# Shaping a minibinder for quercetin 2,3-dioxygenase

A tryptophan sits in a loop of quercetin 2,3-dioxygenase, on the surface addressed here by a helical, 70-residue minibinder. Every structure and outcome below is computed by a structural model and remains unverified by experiment.

Target sequence: MSIEIIPSDQRGVTQLDWLESKHSFSFGDYYDPKQIHFGSLRVLNEDRIHPGGGFGMHPHANMEIVTLVFQGRLEHKDSIGNHGVIEAGDVQRMSAGSGLVHSEYNCSKMEGVHLLQVWIEPREKDIAPSYEQKKGILKSNKNQIVPIVSGAKEKNTIYIHQNSIFSFALLDPGISVSYEAFKKENGTFIFVVGGEINFNDIGLRNGDAAKVIGRQSIKLTAKKFSSCLLIEVPMR

Starting binder: NLKEFLEFLGSQLREMERLIEKVLKQKKKGMSKETFKKKLSRVLKFYFFQFSNIFNFYFGEDFYFFFFFR

The two are predicted to dock like this:
């Protein structure tokens, strides 16, 4: 069993006049042979998109793509006819399957967007493309670890085509919560979105992460108001 | 299909052109040579990876010409 701490400043960076993106795994021109994937977790990008910026129409195949918006709004359009806005507190899952083309724009003239985009290998190739979004799911509960995305069709979660579970925590100062992987063959990737959290007595700030393999107990204690994402994935 | 490939490639080329023109305007207004090279390189790197993604999607193989020089 192992625990590995990933400081924020080890991440790759892409910078344009409309985009600041930080990559936890090799992506674009950023390559780190030790950070190719974590089980079925292939990409975790933290994006800040300036007003009017965005990604023009581009294709995906055979990937589960989850977008979590924390500030601002992101407009989505795709080749299967969906058109929507992902607002702060919302989560979207896009299953590319056999092939899907989409665009992603910050539709505001004044405000930036802060989001995470997570790519998960699906358990099956060439499924039908699909889309699911839930409003406000990131704000639904405080001071507990809340499942938000699940491959097991759980109540009040977005479905994902992999044996993976995403959980989110909003924690007031001093609150402690605990997590343990559902399966011993899984790993859990923990990402601090905001604030400062003690992870098993190790201080982590926004952008810091930890990798935990197996059923090791994960104790998170907020030092100030904090938010974090836990992504449990099969390692094989 | 070829039509979709050319449409998406064309879209990315137009966006790259817009950003390059913006950097060129800033150079005319007194941007340093070093800053100009940095900004232009960032734009080119980003769109080369976008082109590679489009090629790979439509032709079913990794297109590595842009990666041989990393």
């Amino acid at each position: 069993m192992s625990i590995e701490i990933i400081p924020s400043d080890q991440r790759g960076v892409t910078q344009l006049d409309w985009l600041e993106s930080k990559h936890s795994f090799s992506f674009g021109d950023y390559y780190d042979p030790k950070q190719i994937h974590f089980g079925s977790l292939r990409v975790l990008n933290e994006d800040r998109i300036h007003p009017g910026g965005g990604f023009g129409m581009h294709p995906h195949a055979n990937m589960e793509i989850v977008t979590l918006v924390f500030q601002g709004r992101l407009e989505h359009k795709d080749s299967i006819g969906n058109h929507g806005v992902i607002e702060a507190g919302d989560v979207q899952r896009m299953s590319a399957g056999s092939g899907l083309v989409h665009s992603e724009y910050n539709c505001s003239k004044m405000e930036g967007v802060h989001l995470l985009q997570v790519w998960i290998e699906p358990r099956e190739k060439d499924i039908a493309p699909s889309y699911e979004q839930k409003k406000g799911i990131l704000k639904s509960n405080k001071n507990q670890i809340v499942p938000i995305v699940s491959g097991a069709k759980e109540k009040n979660t977005i479905y994902i085509h992999q044996n993976s579970i995403f959980s989110f925590a909003l924690l007031d100062p001093g609150i402690s919560v605990s997590y343990e992987a559902f399966k011993k063959e899984n790993g859990t990737f923990i990402f601090v979105v905001g604030g400062e959290i003690n992870f098993n007595d190790i201080g982590l700030r926004n952008g810091d992460a930890a990798k935990v393999i197996g059923r090791q107990s994960i104790k998170l204690t907020a030092k100030k108001f904090s938010s974090c994402l836990l992504i449990e994935v099969p390692m094989r | 299909n070829l039509k979709e490939f050319l449409e998406f490639l064309g879209s990315q080329l137009r966006e790259m052109e817009r950003l390059i023109e913006k950097v060129l305007k800033q150079k005319k207004k007194g941007m340093s040579k070093e800053t100009f090279k940095k900004k232009l390189s960032r734009v080119l790197k980003f769109y080369f990876f976008q082109f590679s993604n489009i090629f790979n999607f439509y032709f079913g193989e990794d297109f590595y010409f842009f990666f041989f020089f990393r």

Each variant is built on and compared with the template, the best design so far. Residues belong to the binder unless identified as the target's.

## Variant 1

Had the binder carried Y47→W and F49→N, would it hold the target more firmly?

Prediction: No, far less firmly. In the template, Y47 grazes target W18 and F49 lies against target G28 and D29. The variant has no reliable pose, so neither the bulkier ring nor the lost one can be singled out. Both changes are dropped.

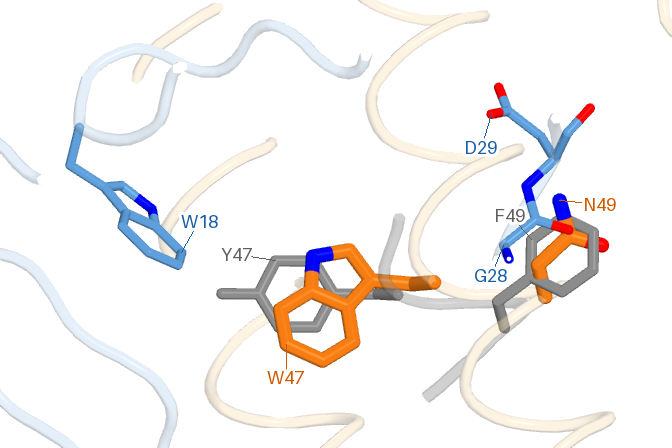
Y47→W and F49→N near target W18, G28 and D29, with old side chains gray, new ones orange and target residues blue. Throughout, dashed lines are the polar contacts of just the one model drawn; the text counts only contacts that most of the models share.

## Variant 2

True or false: L9→F with R42→N strengthens binding.

Prediction: True, modelled binding improves. R42 rests against target Q15, whereas the shorter N42 hydrogen-bonds to its backbone. K39 also gains a salt bridge to target D17. These polar links may explain the gain, although position 9, without lasting contact either way, could contribute indirectly. This becomes the template.

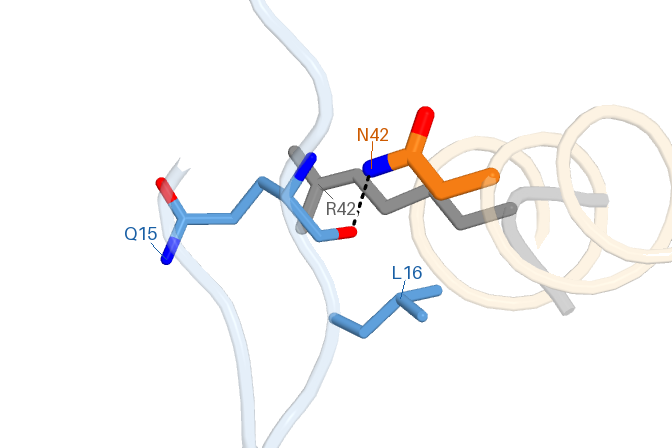
R42→N beside target Q15 and L16.

## Variant 3

Tell me if F8→D with F46→L compromises binding.

Prediction: Yes, severely, and the model finds no dependable pose. F8 covers target M57 and V101, while F46 nestles against target L16, W18 and F55. A charge at one hydrophobic patch and a smaller side chain at the other could each be costly. Neither is kept.

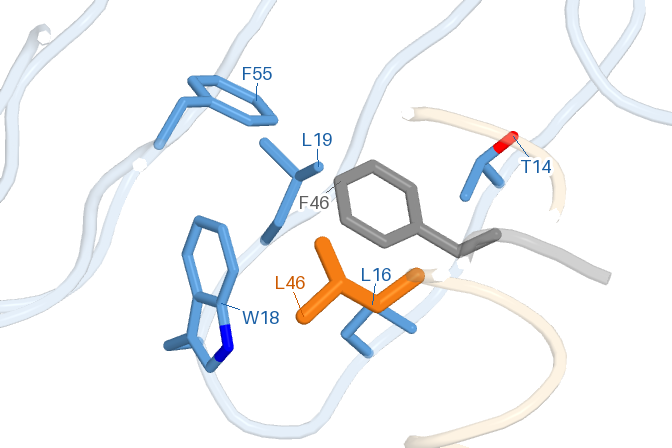
F46→L among target L16, W18 and F55.

## Variant 4

With S11→I and Y64→D, does the binder become less sticky toward the target?

Prediction: No, it is expected to become stickier. S11 has no stable partner, but I11 reaches target M57, a natural match for a hydrophobic side chain. That is the likelier cause, since loop position 64 makes no persistent contact before or after. Both changes carry forward.

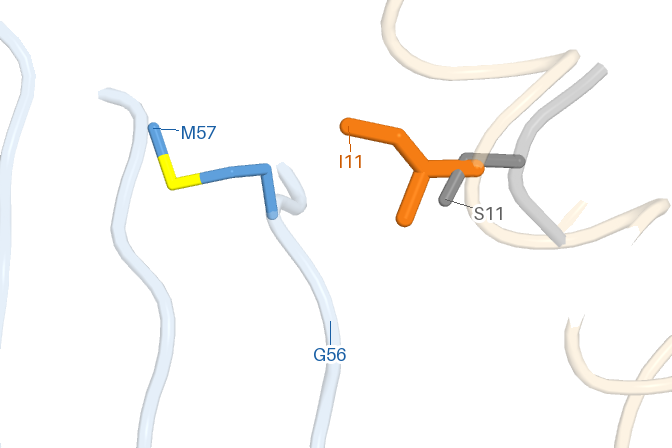
S11→I beside target G56 and M57.

## Variant 5

Could E4→Q with L19→Q give the binder a tighter hold?

Prediction: No, the computed hold stays similar. L19 leans on target W18, which Q19 only brushes, while Q26 gains a hydrogen bond to target D17. The loss and gain may offset each other. Position 4 forms no lasting contact, and the template stands.

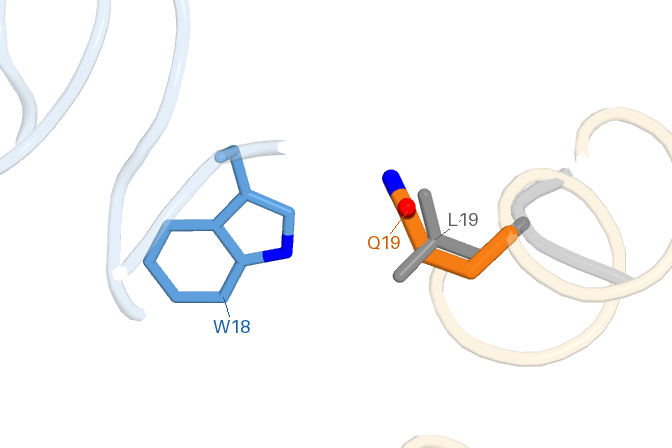
L19→Q next to target W18.

## Variant 6

Would the binder hold on more firmly with F8→M, L19→F and K45→S?

Prediction: No, less firmly. M8 still meets target M57 and V101, and F19 still meets target W18. At target D29, however, S45 offers only a hydrogen bond in place of lysine's packing and salt bridge. Losing that charge pair plausibly hurts, despite Q26 bonding to target D17, but no change is isolated. All are discarded.

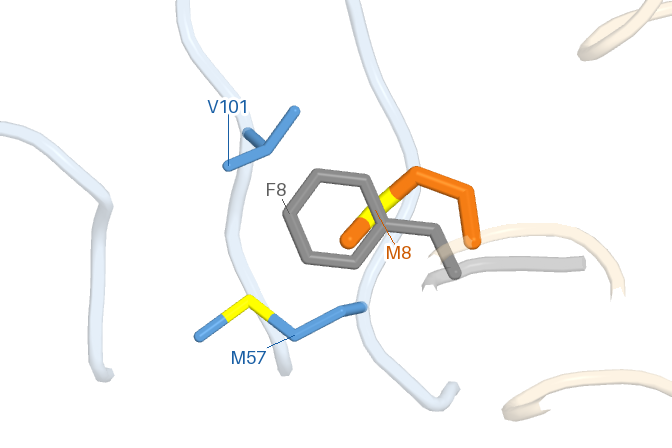
F8→M against target M57 and V101.

## Variant 7

True or false: Q50→R with Y58→F strengthens binding.

Prediction: False; modelled binding weakens. Q50 only skims target H58, whereas R50 lies against target F55 and H58 and hydrogen-bonds to the histidine. I11 and E15 also engage target G56. Position 58 loses just a faint touch on target V101, so the contacts do not explain the decline. The template stays.

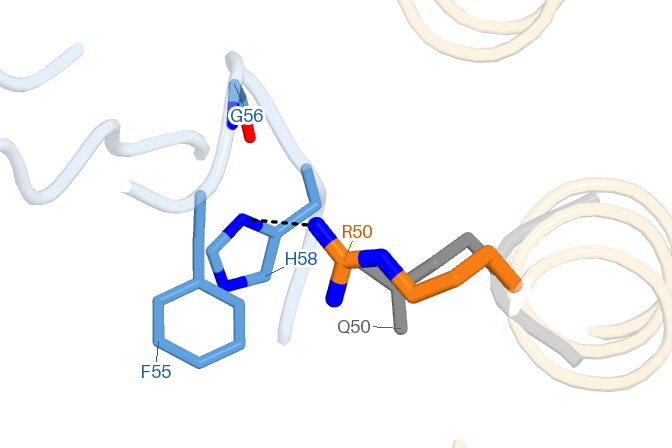
Q50→R near target F55, G56 and H58.

## Variant 8

Tell me if L19→Q with N56→K compromises binding.

Prediction: No, binding appears intact. This time Q19 rests on target W18 as leucine does, and Q26 again bonds to target D17. Position 56 has no regular partner either way. Leucine seems dispensable at 19, but neither change is adopted here.

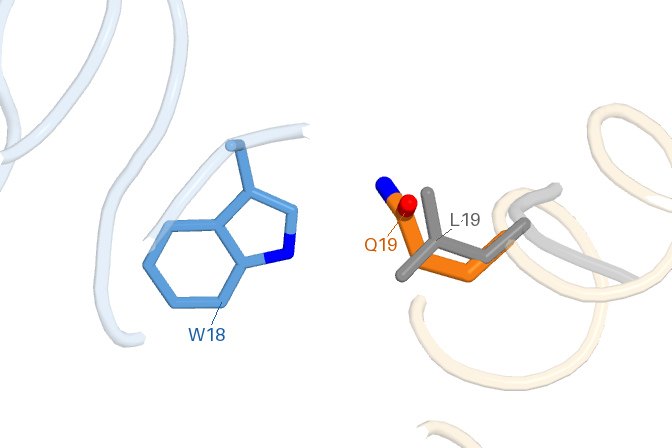
L19→Q alongside target W18.

## Variant 9

With F8→V, does the binder become less sticky?

Prediction: No, it becomes stickier in the model. V8 keeps target M57 but gives up target V101. Meanwhile, E15 gains a hydrogen bond to the backbone of target G56, and F66 settles against target D29. This lone change earns the credit, perhaps because a compact hydrophobic side chain lets the first helix seat better. It enters the template.

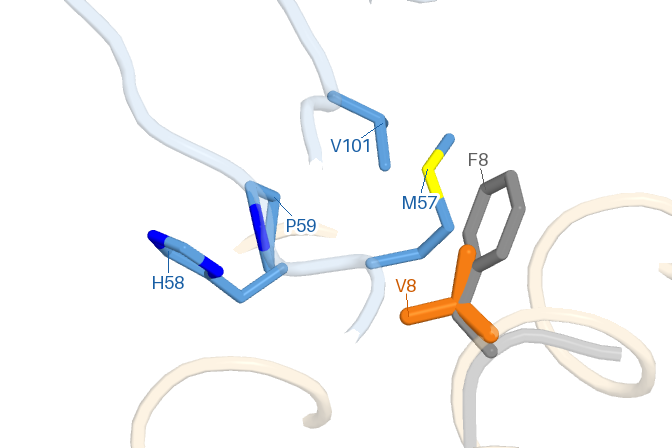
F8→V near target M57, P59 and V101.

## Variant 10

Could V8→Q, K45→H and F57→V give a tighter hold?

Prediction: No, a much looser hold, with no trustworthy pose. The changes put a polar group where V8 meets target M57, replace the lysine paired with target D29, and remove the ring spanning target P59, H60, A61 and G99. Any of these might matter, and none is kept.

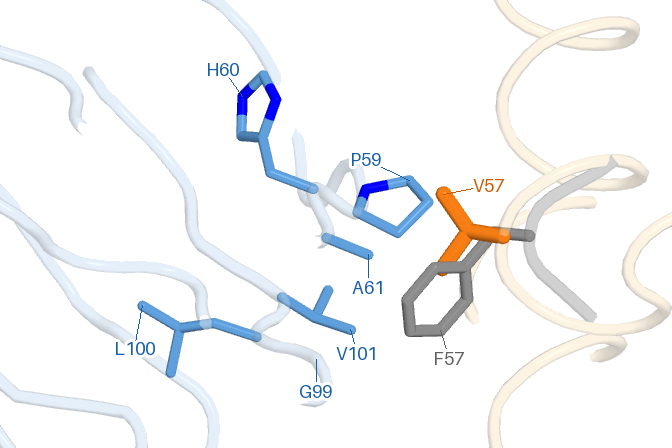
F57→V, laid onto the template's pose, near target P59, H60, A61 and G99.

## Variant 11

Had the binder carried Q26→K and F49→N, would it hold on more firmly?

Prediction: No, about as firmly as before. Position 26 stays at the fringe of target D17, and N49 keeps target G28 but loses target F27. The links from E15, K39 and F66 to target G56, D17 and D29, respectively, also lapse without evident cost. This tolerance casts suspicion on Y47→W in variant 1, though the template then was different. Neither change is retained.

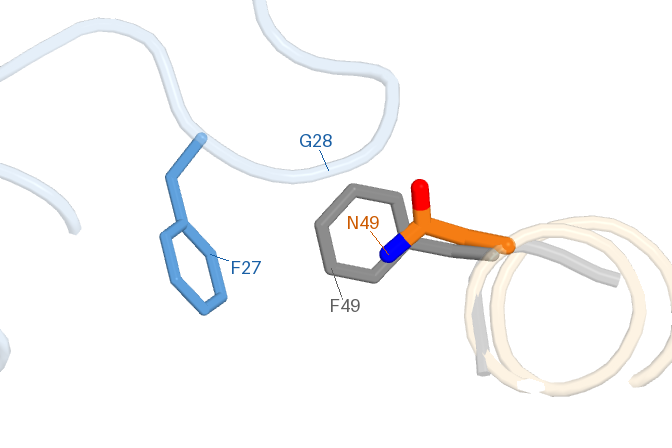
F49→N beside target F27 and G28.

## Variant 12

True or false: L19→Q, M31→L and F66→M together strengthen binding.

Prediction: True, computed binding improves. Q19 preserves the contact with target W18, and loop position 31 still lacks a steady partner. In the third helix, M66 keeps target D29 but releases target G28. These contacts leave the gain unexplained, though two earlier neutral variants with L19→Q hint that the other changes matter. All three join the template.

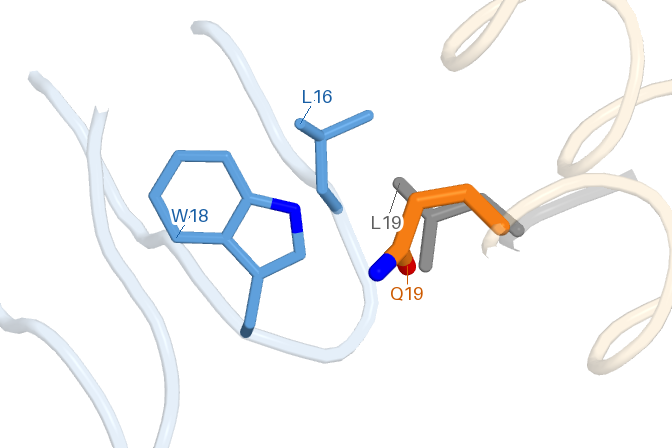
L19→Q near target L16 and W18.

## Variant 13

Tell me if Q19→F, F49→Y and Q50→N compromise binding.

Prediction: Yes, it is greatly compromised. F19 still touches target W18, but Y49 retains only target G28, losing F27, and N50 loses glutamine's slight contact with target H58. E15's bond to target G56 and M66's contact with target D29 also vanish. Similar losses are tolerated in variant 11, so the cause is unclear. The template stands.

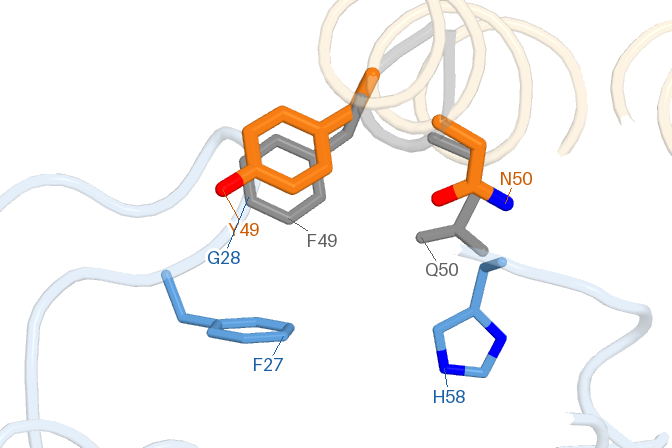
F49→Y and Q50→N near target F27, G28 and H58.

## Variant 14

With Q26→R and F57→A, does the binder become less sticky?

Prediction: Yes, less sticky. R26 turns a hydrogen bond with target D17 into a salt bridge, but A57 reaches only target P59, leaving H60, A61 and G99 behind. Y58 moves onto that proline, and Q19 loses target W18. The missing ring probably outweighs the new charge pair. Both changes are dropped.

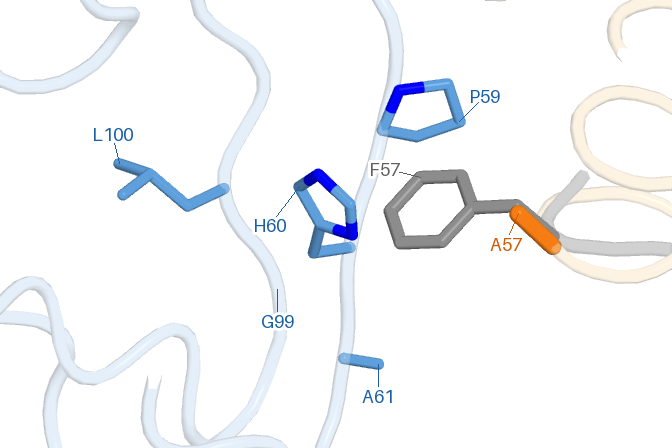
F57→A near target P59, H60, A61 and G99.

## Variant 15

Could K27→Y give a tighter hold?

Prediction: No, the modelled hold stays similar. Neither side chain at this first-helix position makes sustained contact with the target, so the ring presumably has nothing to grip. K27 stays.

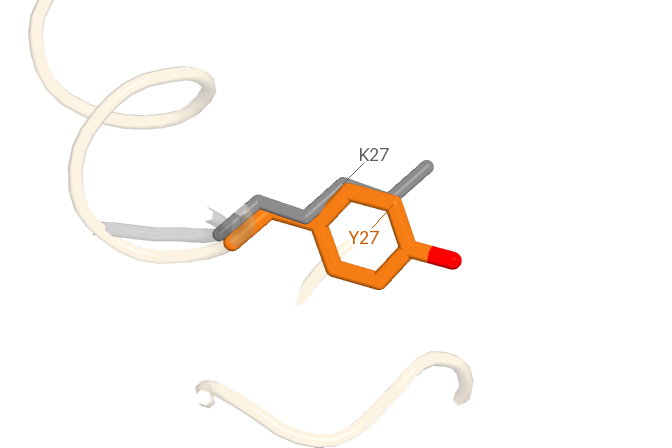
K27→Y, with no target residue close enough to be drawn.

## Variant 16

Would the binder hold on more firmly with E4→Q and Q50→R?

Prediction: No, about as firmly as before. Position 4 grazes target V101 either way. R50 expands a slight touch on target H58 into packing with target F55 and H58, without apparent benefit. This hints that Y58→F is the costly change in variant 7, albeit on another template. Neither change carries forward.

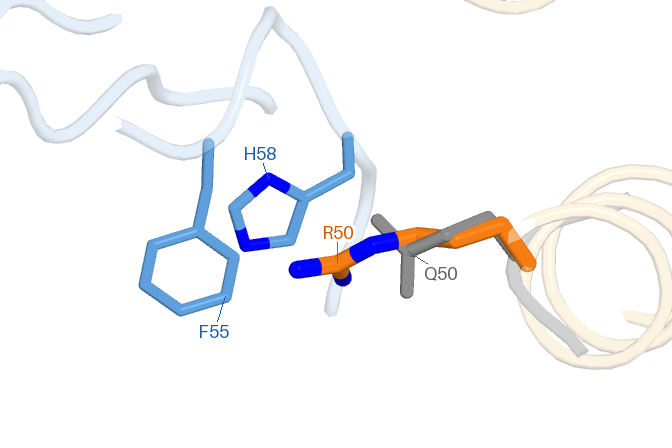
Q50→R against target F55 and H58.

## Variant 17

True or false: K27→Y with K45→R strengthens binding.

Prediction: False; modelled binding is essentially unchanged. Y27 again finds no partner. R45 loses lysine's packing on target D29 but preserves the salt bridge, suggesting that positive charge is what counts here. The template stands.

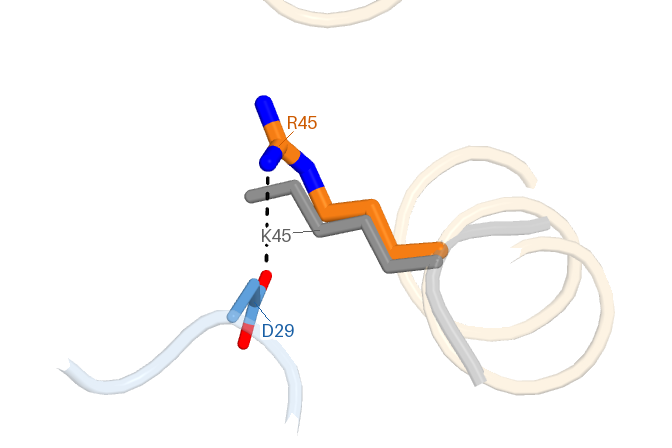
K45→R facing target D29.

## Variant 18

Tell me if Y47→M with N53→F compromises binding.

Prediction: Yes, heavily. M47 loses tyrosine's light touch on target W18. N53 only brushes target P59, but F53 presses against target P59, H60 and W119, and the pose shifts. E4 and V8 gain target V101 and Q19 hydrogen-bonds to target W18, while E15's bond to target G56, K45's packing on target D29 and I54's on target P59 disappear. The new ring may push the binder out of place, though Y47→M could share the blame. Neither is kept.

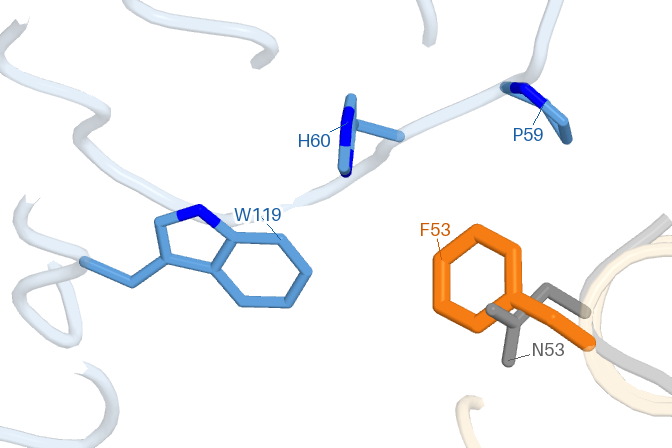
N53→F against target P59, H60 and W119.

## What the predictions favor

Variant 12 is the best overall, with a confidently modelled interface and far stronger predicted binding than the start. It carries F8→V, L9→F, S11→I, L19→Q, M31→L, R42→N, Y64→D and F66→M.

Final binder: NLKEFLEVFGIQLREMERQIEKVLKQKKKGLSKETFKKKLSNVLKFYFFQFSNIFNFYFGEDFDFMFFFR

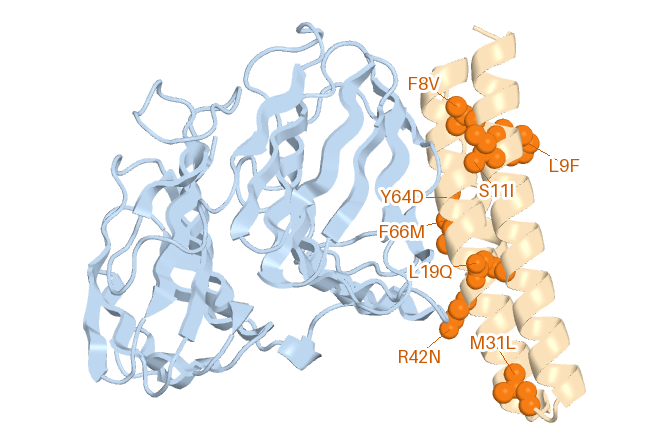
The final complex, with the target pale blue, the binder pale orange and side chains that differ from the start as orange spheres.

The predictions favor two aromatic anchors on the second helix: F46 against target L16, W18 and F55, and F57 across target P59, H60, A61 and G99. Target M57 appears to suit aliphatic side chains, V8 and I11, with valine preferred over phenylalanine at 8.

Around these, the favored design places polar partners: Q12 at the backbone of target G56 and M57, E15 at target G56 and Y105, N42 at the backbone of target Q15, and Q26 and K39 at target D17. Target D29 seems to want lysine or arginine at 45. Glutamine suffices at 19, and 49 can tolerate asparagine.

The predictions discourage shrinking either anchor, making 8 polar, removing the charge at 45, replacing Y47 or adding bulk at 53, although each warning comes from combined changes. Extra contacts alone, as R50 shows, need not improve predicted binding.